Engineer: An aspartate sits just past a proline and an arginine on a helix of our target, carboxymuconolactone decarboxylase from Rhodococcus. The target sequence is: MLRLDLPDTDNLAAAAGALSPRIWDDLVAFNGAARTHARLSGREFEAARYRIALINDCNLCQSRRGAPGEEEGGAGIPESFYEAVTTWREDQSPFSERESLAIEFAERFALDHIALHDDEVFWDRLHASFSDPELVDLGLVIAGFIGGGRFHRVFGTDSVCMVDLSARNA

The starting design, a 67-residue minibinder, is: MTKLERIMAKIEKVKEEFYAGEDPSESARELQEAKERLKNDKSGDGKWAFKEANAFLVSLALRLKAR

Structure prediction before any mutation:
């Protein structure tokens, strides 16, 4: 259910942004910088991003594809990867250690951050696989995924290819 | 520069003109053209850049109506 009075559009997120353009523009710039500069592989980035998209229940976020650094004409990240992120708790075998840590850190950051801070064993694993600059990158991109995707879910602007909003609201 | 960085730079130019109270029409047209060149781009950054350019242009049109 949309919680804003927005004009008809196929891009509700962009319409919401027009109501607060200065703040929205800086959020978009932050997300662009995160994709460009984060010292994460495309699979590590997408694993964390997609886990947060699932947690936020954001349809727009879950529909997004195209990892940072993914080459045109390359194999790309297959849909089986996104399926594996969904079932990560049950089967971690498809993931490298860094990929699995990115998913777990993202989930616990979103759902259980106080206990995450105090988990010495998990922090030992993180520091064995990531440098401090990489951990800061990971934390910052996760914060952006949480905030952005949750915004869309809360306001109802997470719809994908919404051409008939009256039918849904009816 | 990546395709996303190029698009974000074009968005920044349009944004600066909009906030200065200037007419961003020419810069927006350049952004629209750059977006169209990405329409069928299969790279990760190309796909993302296309969506960001499109979202910004939708938002800009609405802001200009409100101005």
């Amino acid at each position: 259910m949309l919680r804003l009075d927005l004009p008809d559009t196929d891009n509700l997120a962009a319409a919401a942004g027009a109501l607060s353009p200065r703040i929205w523009d800086d959020l978009v710039a932050f997300n662009g910088a995160a994709r460009t500069h984060a010292r994460l592989s495309g699979r590590e980035f997408e694993a964390a991003r997609y886990r947060i998209a699932l947690i936020n229940d954001c349809n727009l976020c879950q529909s997004r594809r195209g990892a940072p650094g993914e080459e045109e004409g390359g194999a790309g990240i297959p849909e089986s990867f996104y399926e594996a992120v969904t079932t990560w708790r049950e089967d971690q075998s498809p993931f490298s250690e860094r990929e699995s840590l990115a998913i777990e850190f993202a989930e616990r950051f979103a759902l259980d951050h106080i206990a995450l801070h105090d988990d010495e064993v998990f922090w030992d694993r993180l520091h064995a696989s990531f440098s401090d600059p990489e951990l800061v990158d990971l934390g910052l991109v996760i914060a952006g995924f949480i905030g952005g995707g949750r915004f869309h879910r809360v306001f109802g602007t997470d719809s994908v290819c919404m051409v008939d909003l009256s039918a849904r609201n009816a | 520069m990546t395709k996303l960085e190029r698009i974000m730079a074009k968005i920044e130019k349009v944004k600066e003109e909009f906030y200065a109270g200037e007419d961003p029409s020419e810069s927006a047209r350049e952004l629209q053209e750059a977006k169209e060149r990405l329409k069928n781009d299969k790279s990760g950054d190309g796909k993302w850049a296309f969506k960001e350019a499109n979202a910004f242009l939708v938002s800009l049109a609405l802001r200009l109506k409100a101005r």

How do they meet?

Analyst: That aspartate, target D25, forms a salt bridge with binder R63, hydrogen bonds to binder Y19 and touches binder K15. Nearby, binder L62 rests on a small nonpolar patch. Further along, binder L4, D45 and W48 gather around target R35, while binder residues 41 to 44 face an acidic target loop. Every structure and outcome here is a computed prediction, with no laboratory measurement behind it. Each round mutates the incumbent, the best design so far.

Engineer: Assess whether S43D with R63F damages binding.

Analyst: It does; predicted binding suffers badly, and the variant has no reliable placement. Phenylalanine cannot replace the salt bridge from R63, on binder helix 3, to target D25. S43D also puts an acid where the binder's loop touches target E72. Either change could be responsible.

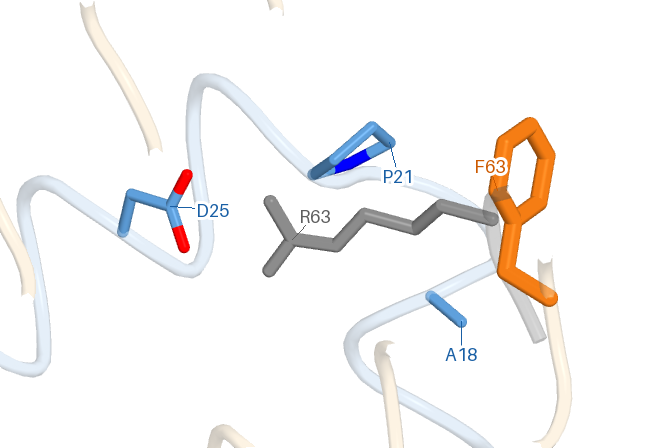
R63F laid onto the earlier design's pose, with the old side chain gray, the new one orange, and target A18, P21 and D25 blue. These views use one predicted model apiece and draw its polar contacts as dashes; the text counts only contacts that most of the models share.

Engineer: What happens to affinity when E5H is introduced?

Analyst: Predicted affinity holds steady, so the incumbent stays. E5, on binder helix 1, rests against target T36, whereas histidine only grazes it. That contact seems to contribute little.

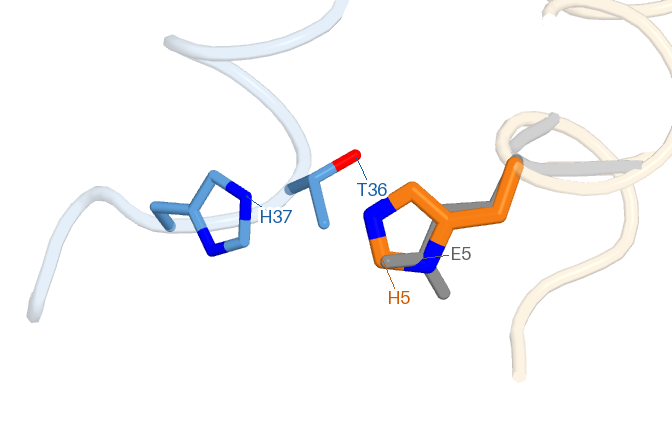
E5H beside target T36 and H37.

Engineer: True or false: with K51F, the binder no longer binds as well as the incumbent.

Analyst: False; it is predicted to bind better, and K51F is carried forward. The lysine on helix 3 hardly reaches target R64, while phenylalanine packs against target L60 and R64. Binder S43 and V58 also gain contact with target E71 and N11, respectively. Removing a positive charge beside an arginine may help, as may the added packing.

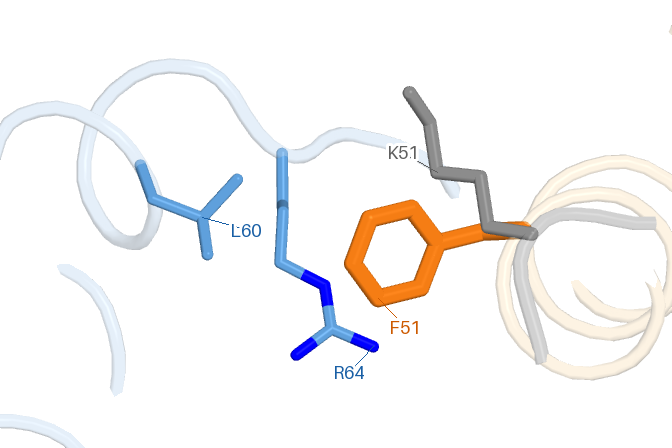
K51F with target L60 and R64.

Engineer: I'm tempted to drop Y19R with R63N. Would that mean missing a better binder?

Analyst: No, drop it; modelled binding declines sharply, with no dependable bound arrangement. Y19, on helix 1, lies against target P21 and R22 and hydrogen bonds to their backbone and to target D25. This pair removes both that ring and the R63 salt bridge, so their costs cannot be separated.

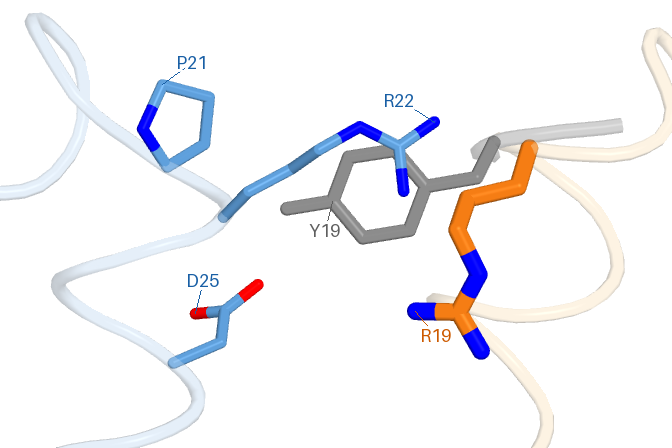
Y19R laid onto the earlier design's pose, near target P21, R22 and D25.

Engineer: Assess whether L62A harms binding.

Analyst: It does; predicted binding suffers greatly, and the binder's placement becomes uncertain. From helix 3, leucine covers target P7, A15 and A18. Those residues are small, so the binder probably has to supply the bulk, and alanine's methyl group is too short.

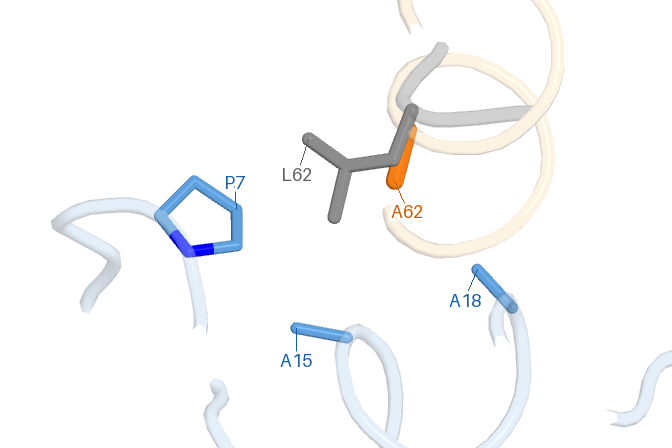
L62A with target P7, A15 and A18.

Engineer: What happens to affinity with L62Y?

Analyst: Computed affinity falls, though less than with alanine. Tyrosine keeps target P7 and A15 but exchanges target A18 for T9. The patch appears to suit leucine's size and shape better than a longer ring with a polar tip.

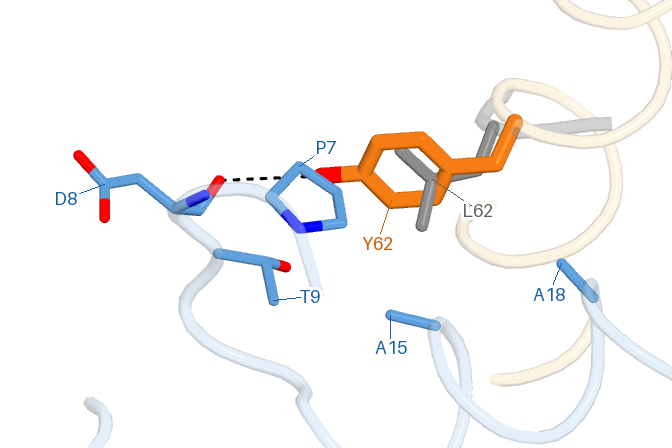
L62Y among target P7, D8, T9, A15 and A18.

Engineer: True or false: A55E leaves the binder weaker than the incumbent.

Analyst: False; it is expected to bind about as well, and is not adopted. Alanine on helix 3 only brushes target N11 and A14, while glutamate packs against target A14 and W24. Binder S59 gains a hydrogen bond to the backbone of target A18, but binder D45 loses its salt bridge with target R35. The changes may cancel.

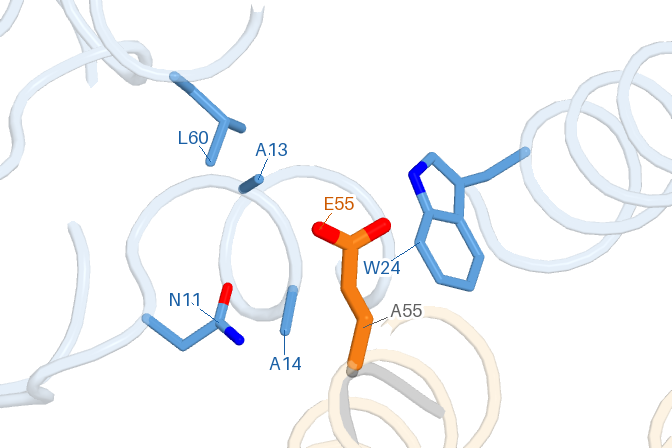
A55E with target N11, A13, A14, W24 and L60.

Engineer: Would I miss a better binder by dropping R63H?

Analyst: No; predicted binding declines steeply, and no convincing complex emerges. This time position 63 changes alone. Arginine lays its long side chain across target A18 and P21 and pairs its charge with target D25. Histidine, shorter and mostly neutral, probably cannot do both jobs.

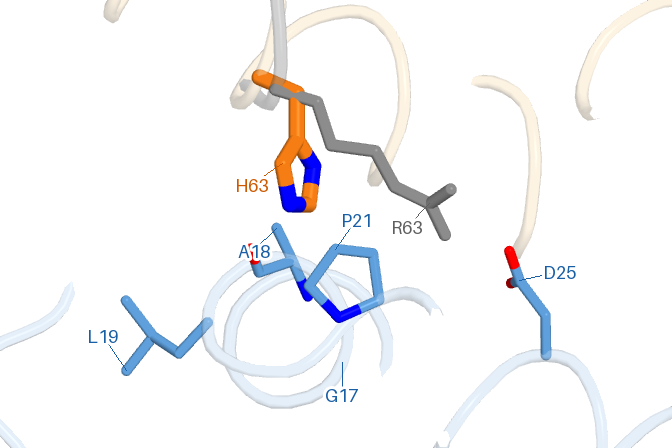
R63H laid onto the earlier design's pose, near target A18, P21 and D25.

Engineer: Assess whether L4F damages binding.

Analyst: It doesn't; predicted binding improves greatly, and L4F joins the incumbent. Leucine on helix 1 touches target R35, while phenylalanine also reaches target G32. Glycine has no side chain, so it leaves a shallow space on the helix that a flat ring may fill well. The gain comes despite a lost salt bridge between binder K47 and target E70.

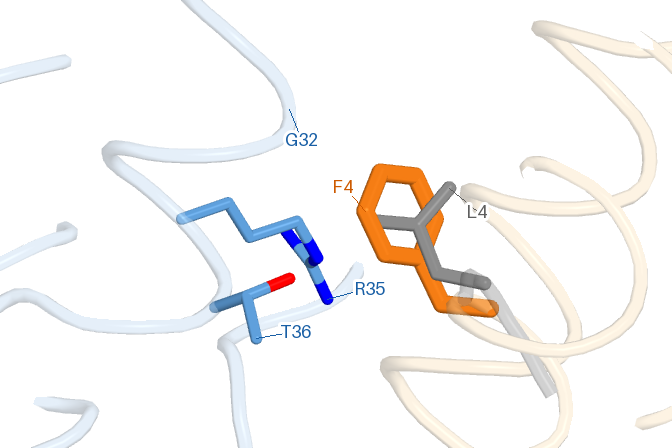
L4F with target G32, R35 and T36.

Engineer: What does R63Q do to affinity?

Analyst: Modelled affinity falls a long way. Glutamine still lies on target A18 and P21, but the salt bridge with target D25 is gone. Binder Y19 also loses its hydrogen bonds to the backbone of target P21 and R22, and binder S59 its packing on target A14. Since glutamine's own packing survives, the missing charge is the likely cause.

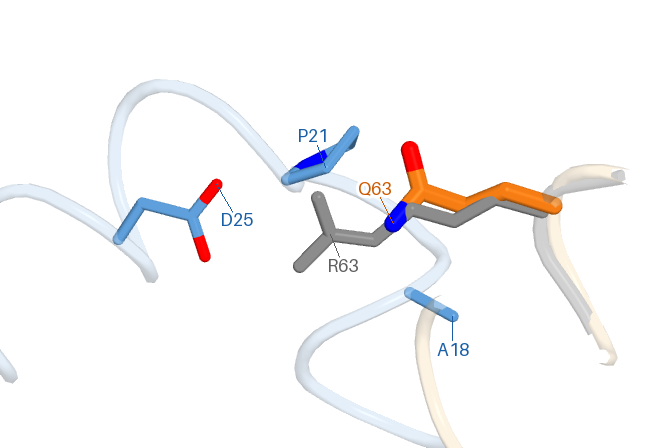
R63Q with target A18, P21 and D25.

Engineer: True or false: with F18Y and P24V, the binder falls short of the incumbent.

Analyst: False; it is predicted to bind better, and both mutations are kept. Position 18 on helix 1 and position 24 on helix 2 make no lasting target contact before or after. The contacts don't explain this gain, and neither mutation can be credited alone.

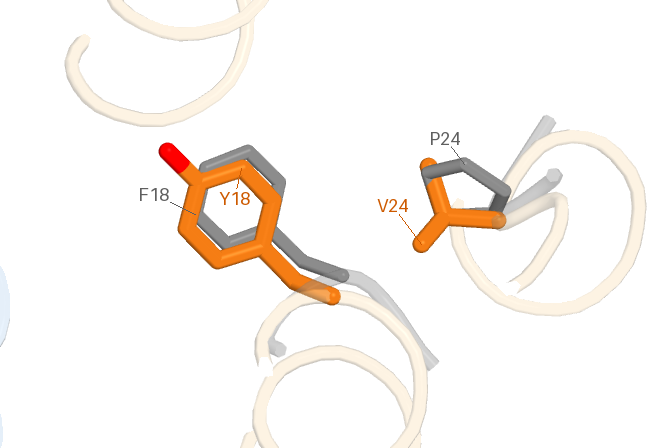
F18Y and P24V, with no target residue close enough to be drawn.

Engineer: I'm tempted to skip Y19F with R63E. Would I be passing up a better binder?

Analyst: No; computed binding declines severely, leaving no trustworthy pose. Y19F removes the hydroxyl that lets tyrosine hydrogen bond to the target, and R63E puts a negative charge beside target D25. Repulsion is plausible, but the hydroxyl's own worth remains unknown.

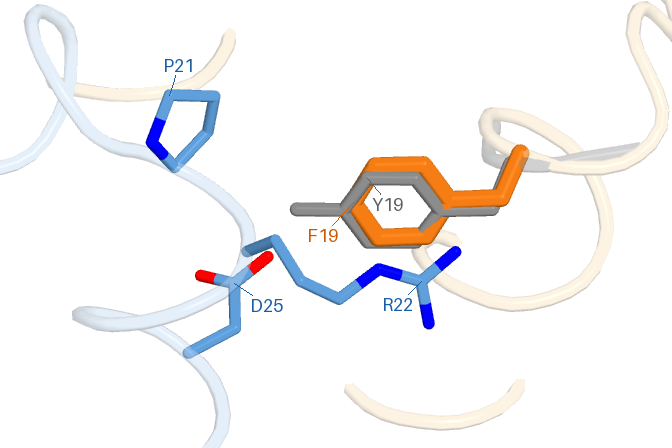
Y19F laid onto the earlier design's pose, beside target P21, R22 and D25.

Engineer: Assess whether F4H with E5F hurts binding.

Analyst: It does; predicted binding suffers heavily. Histidine keeps target R35 but loses G32, and F5 gives up the contact with target T36. Target R35 also loses its hydrogen bond to the binder's G44 backbone and its salt bridge with binder D45. A smaller, more polar ring at position 4 may unsettle this cluster, though E5F could contribute.

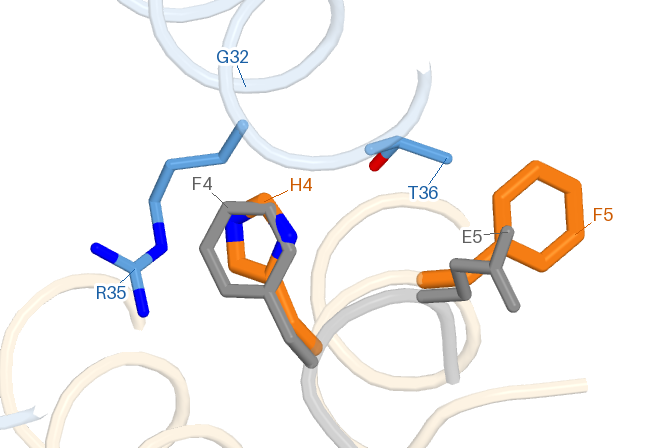
F4H and E5F with target G32, R35 and T36.

Engineer: What happens to affinity when F51Q goes in?

Analyst: Predicted affinity holds steady, and the incumbent keeps F51. Glutamine preserves the packing on target R64 and adds a hydrogen bond to it. Binder E52 gains a salt bridge with that arginine, and binder G44 and D45 gain hydrogen bonds to target E70 and G69, respectively. A ring seems optional here, so the earlier gain may owe something to removing lysine.

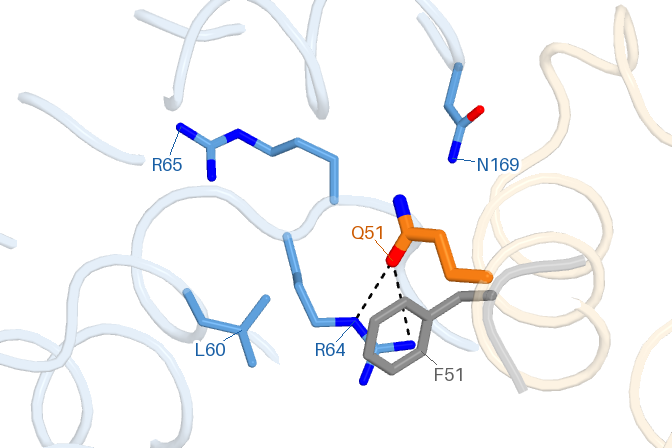
F51Q with target L60, R64, R65 and N169.

Engineer: True or false: with K15Y, the binder no longer matches the incumbent.

Analyst: True; it is predicted to bind far less well. Lysine on helix 1 lies against target D25. Tyrosine keeps that contact and adds hydrogen bonds to target R22 and D26, so the contacts alone don't account for the drop. Perhaps a positive charge near these aspartates is worth more than the new bonds.

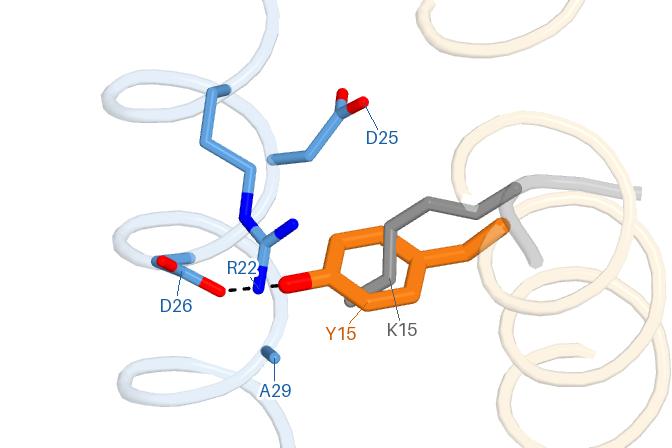
K15Y with target R22, D25, D26 and A29.

Engineer: If D41Y comes off the panel, do I lose a better binder?

Analyst: No; modelled binding declines sharply. D41, in the binder's loop, sits near the like charge of target E72, and tyrosine replaces that apparent conflict with packing. However, E72 loses its salt bridge with binder K3 and its contact with binder S43. Binder G44 also loses its hydrogen bond to target R35, although binder D45 gains a backbone bond with target E70. Aspartate may hold the loop in a shape its neighbors need.

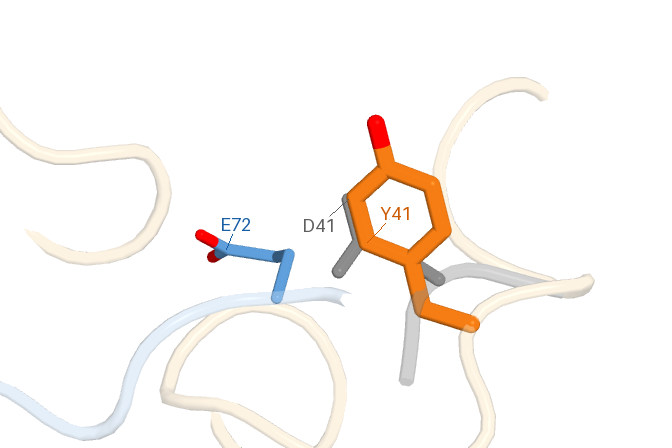
D41Y beside target E72.

Engineer: Assess whether F51Y with A55D damages binding.

Analyst: It doesn't; predicted binding improves, and both enter the incumbent. Y51 retains the packing on target R64 and adds a hydrogen bond to the backbone of target R65. Where alanine made only glancing contact, D55 hydrogen bonds to target N11 and forms a salt bridge with target R64. Binder D45 and K47 also pick up target G69 and G66, respectively. Both new side chains appear to suit this polar, arginine-bearing surface, but neither is tested alone.

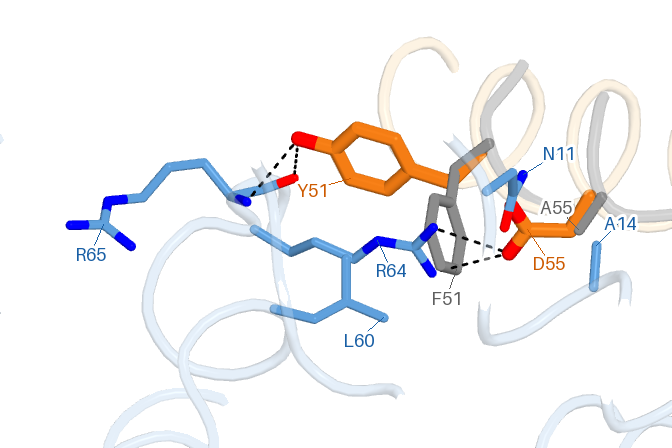
F51Y and A55D with target N11, A14, L60, R64 and R65.

Engineer: How does affinity respond to K42R?

Analyst: Computed affinity stays about level, so K42 remains. This loop lysine only skims target E71 and E72, and arginine skims just E72. The charge is conserved, and neither side chain engages firmly.

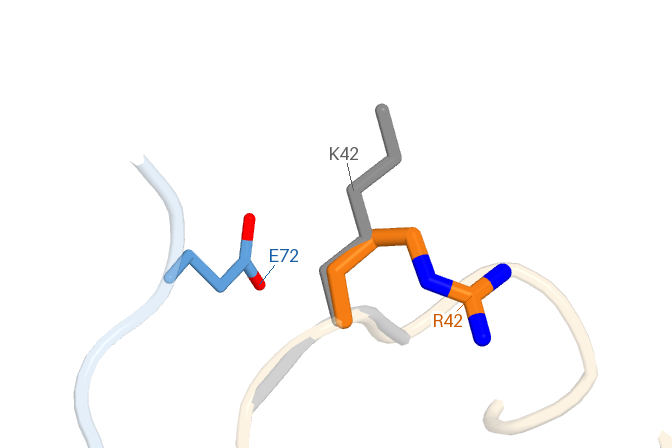
K42R near target E72.

Engineer: True or false: with F4Y, the binder binds less well than the incumbent.

Analyst: False; it is expected to bind about as well, and F4 stays. Tyrosine covers target G32 and R35 as phenylalanine does, which suggests that the ring does the work and the hydroxyl adds little.

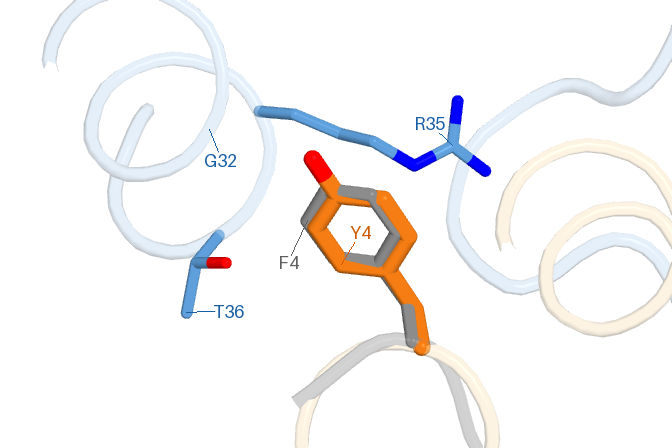
F4Y with target G32, R35 and T36.

Engineer: Which design is best overall?

Analyst: The one carrying L4F, F18Y, P24V, K51Y and A55D. Its interface is confidently modelled, and it is predicted to bind far better than the start. Its sequence is: MTKFERIMAKIEKVKEEYYAGEDVSESARELQEAKERLKNDKSGDGKWAFYEANDFLVSLALRLKAR

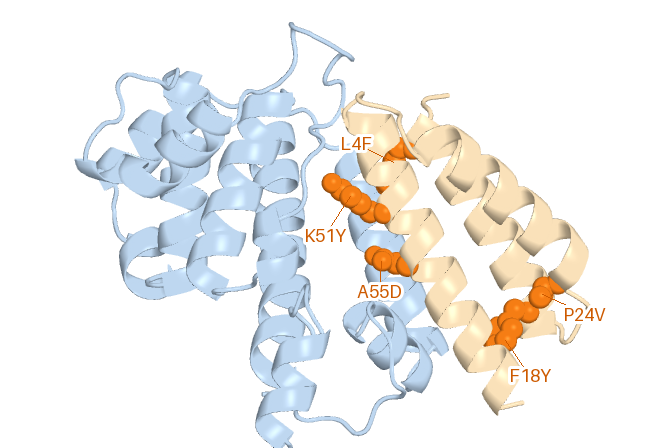
The whole final complex, with the target pale blue, the binder pale orange and side chains that differ from the start as orange spheres.

Engineer: So what does this target want from a binder?

Analyst: Around target D25, the predictions favor positive side chains, binder R63 and K15, alongside Y19, whose contribution is never isolated. They favor leucine at binder 62 for the proline and alanine patch, and phenylalanine or tyrosine at binder 4 over target G32 and R35. Near target R64, they prefer an uncharged residue to lysine at binder 51, with Y51 plus D55 doing best. Binder Y18 and V24 are favored as a pair for unclear reasons, while positions 5 and 42 tolerate histidine and arginine, respectively.

The predictions argue against removing the positive charges near target D25, putting alanine or tyrosine at binder 62, or replacing binder D41 with a bulky ring. A new contact is a poor trade when it appears to cost a useful charge or the interactions around it.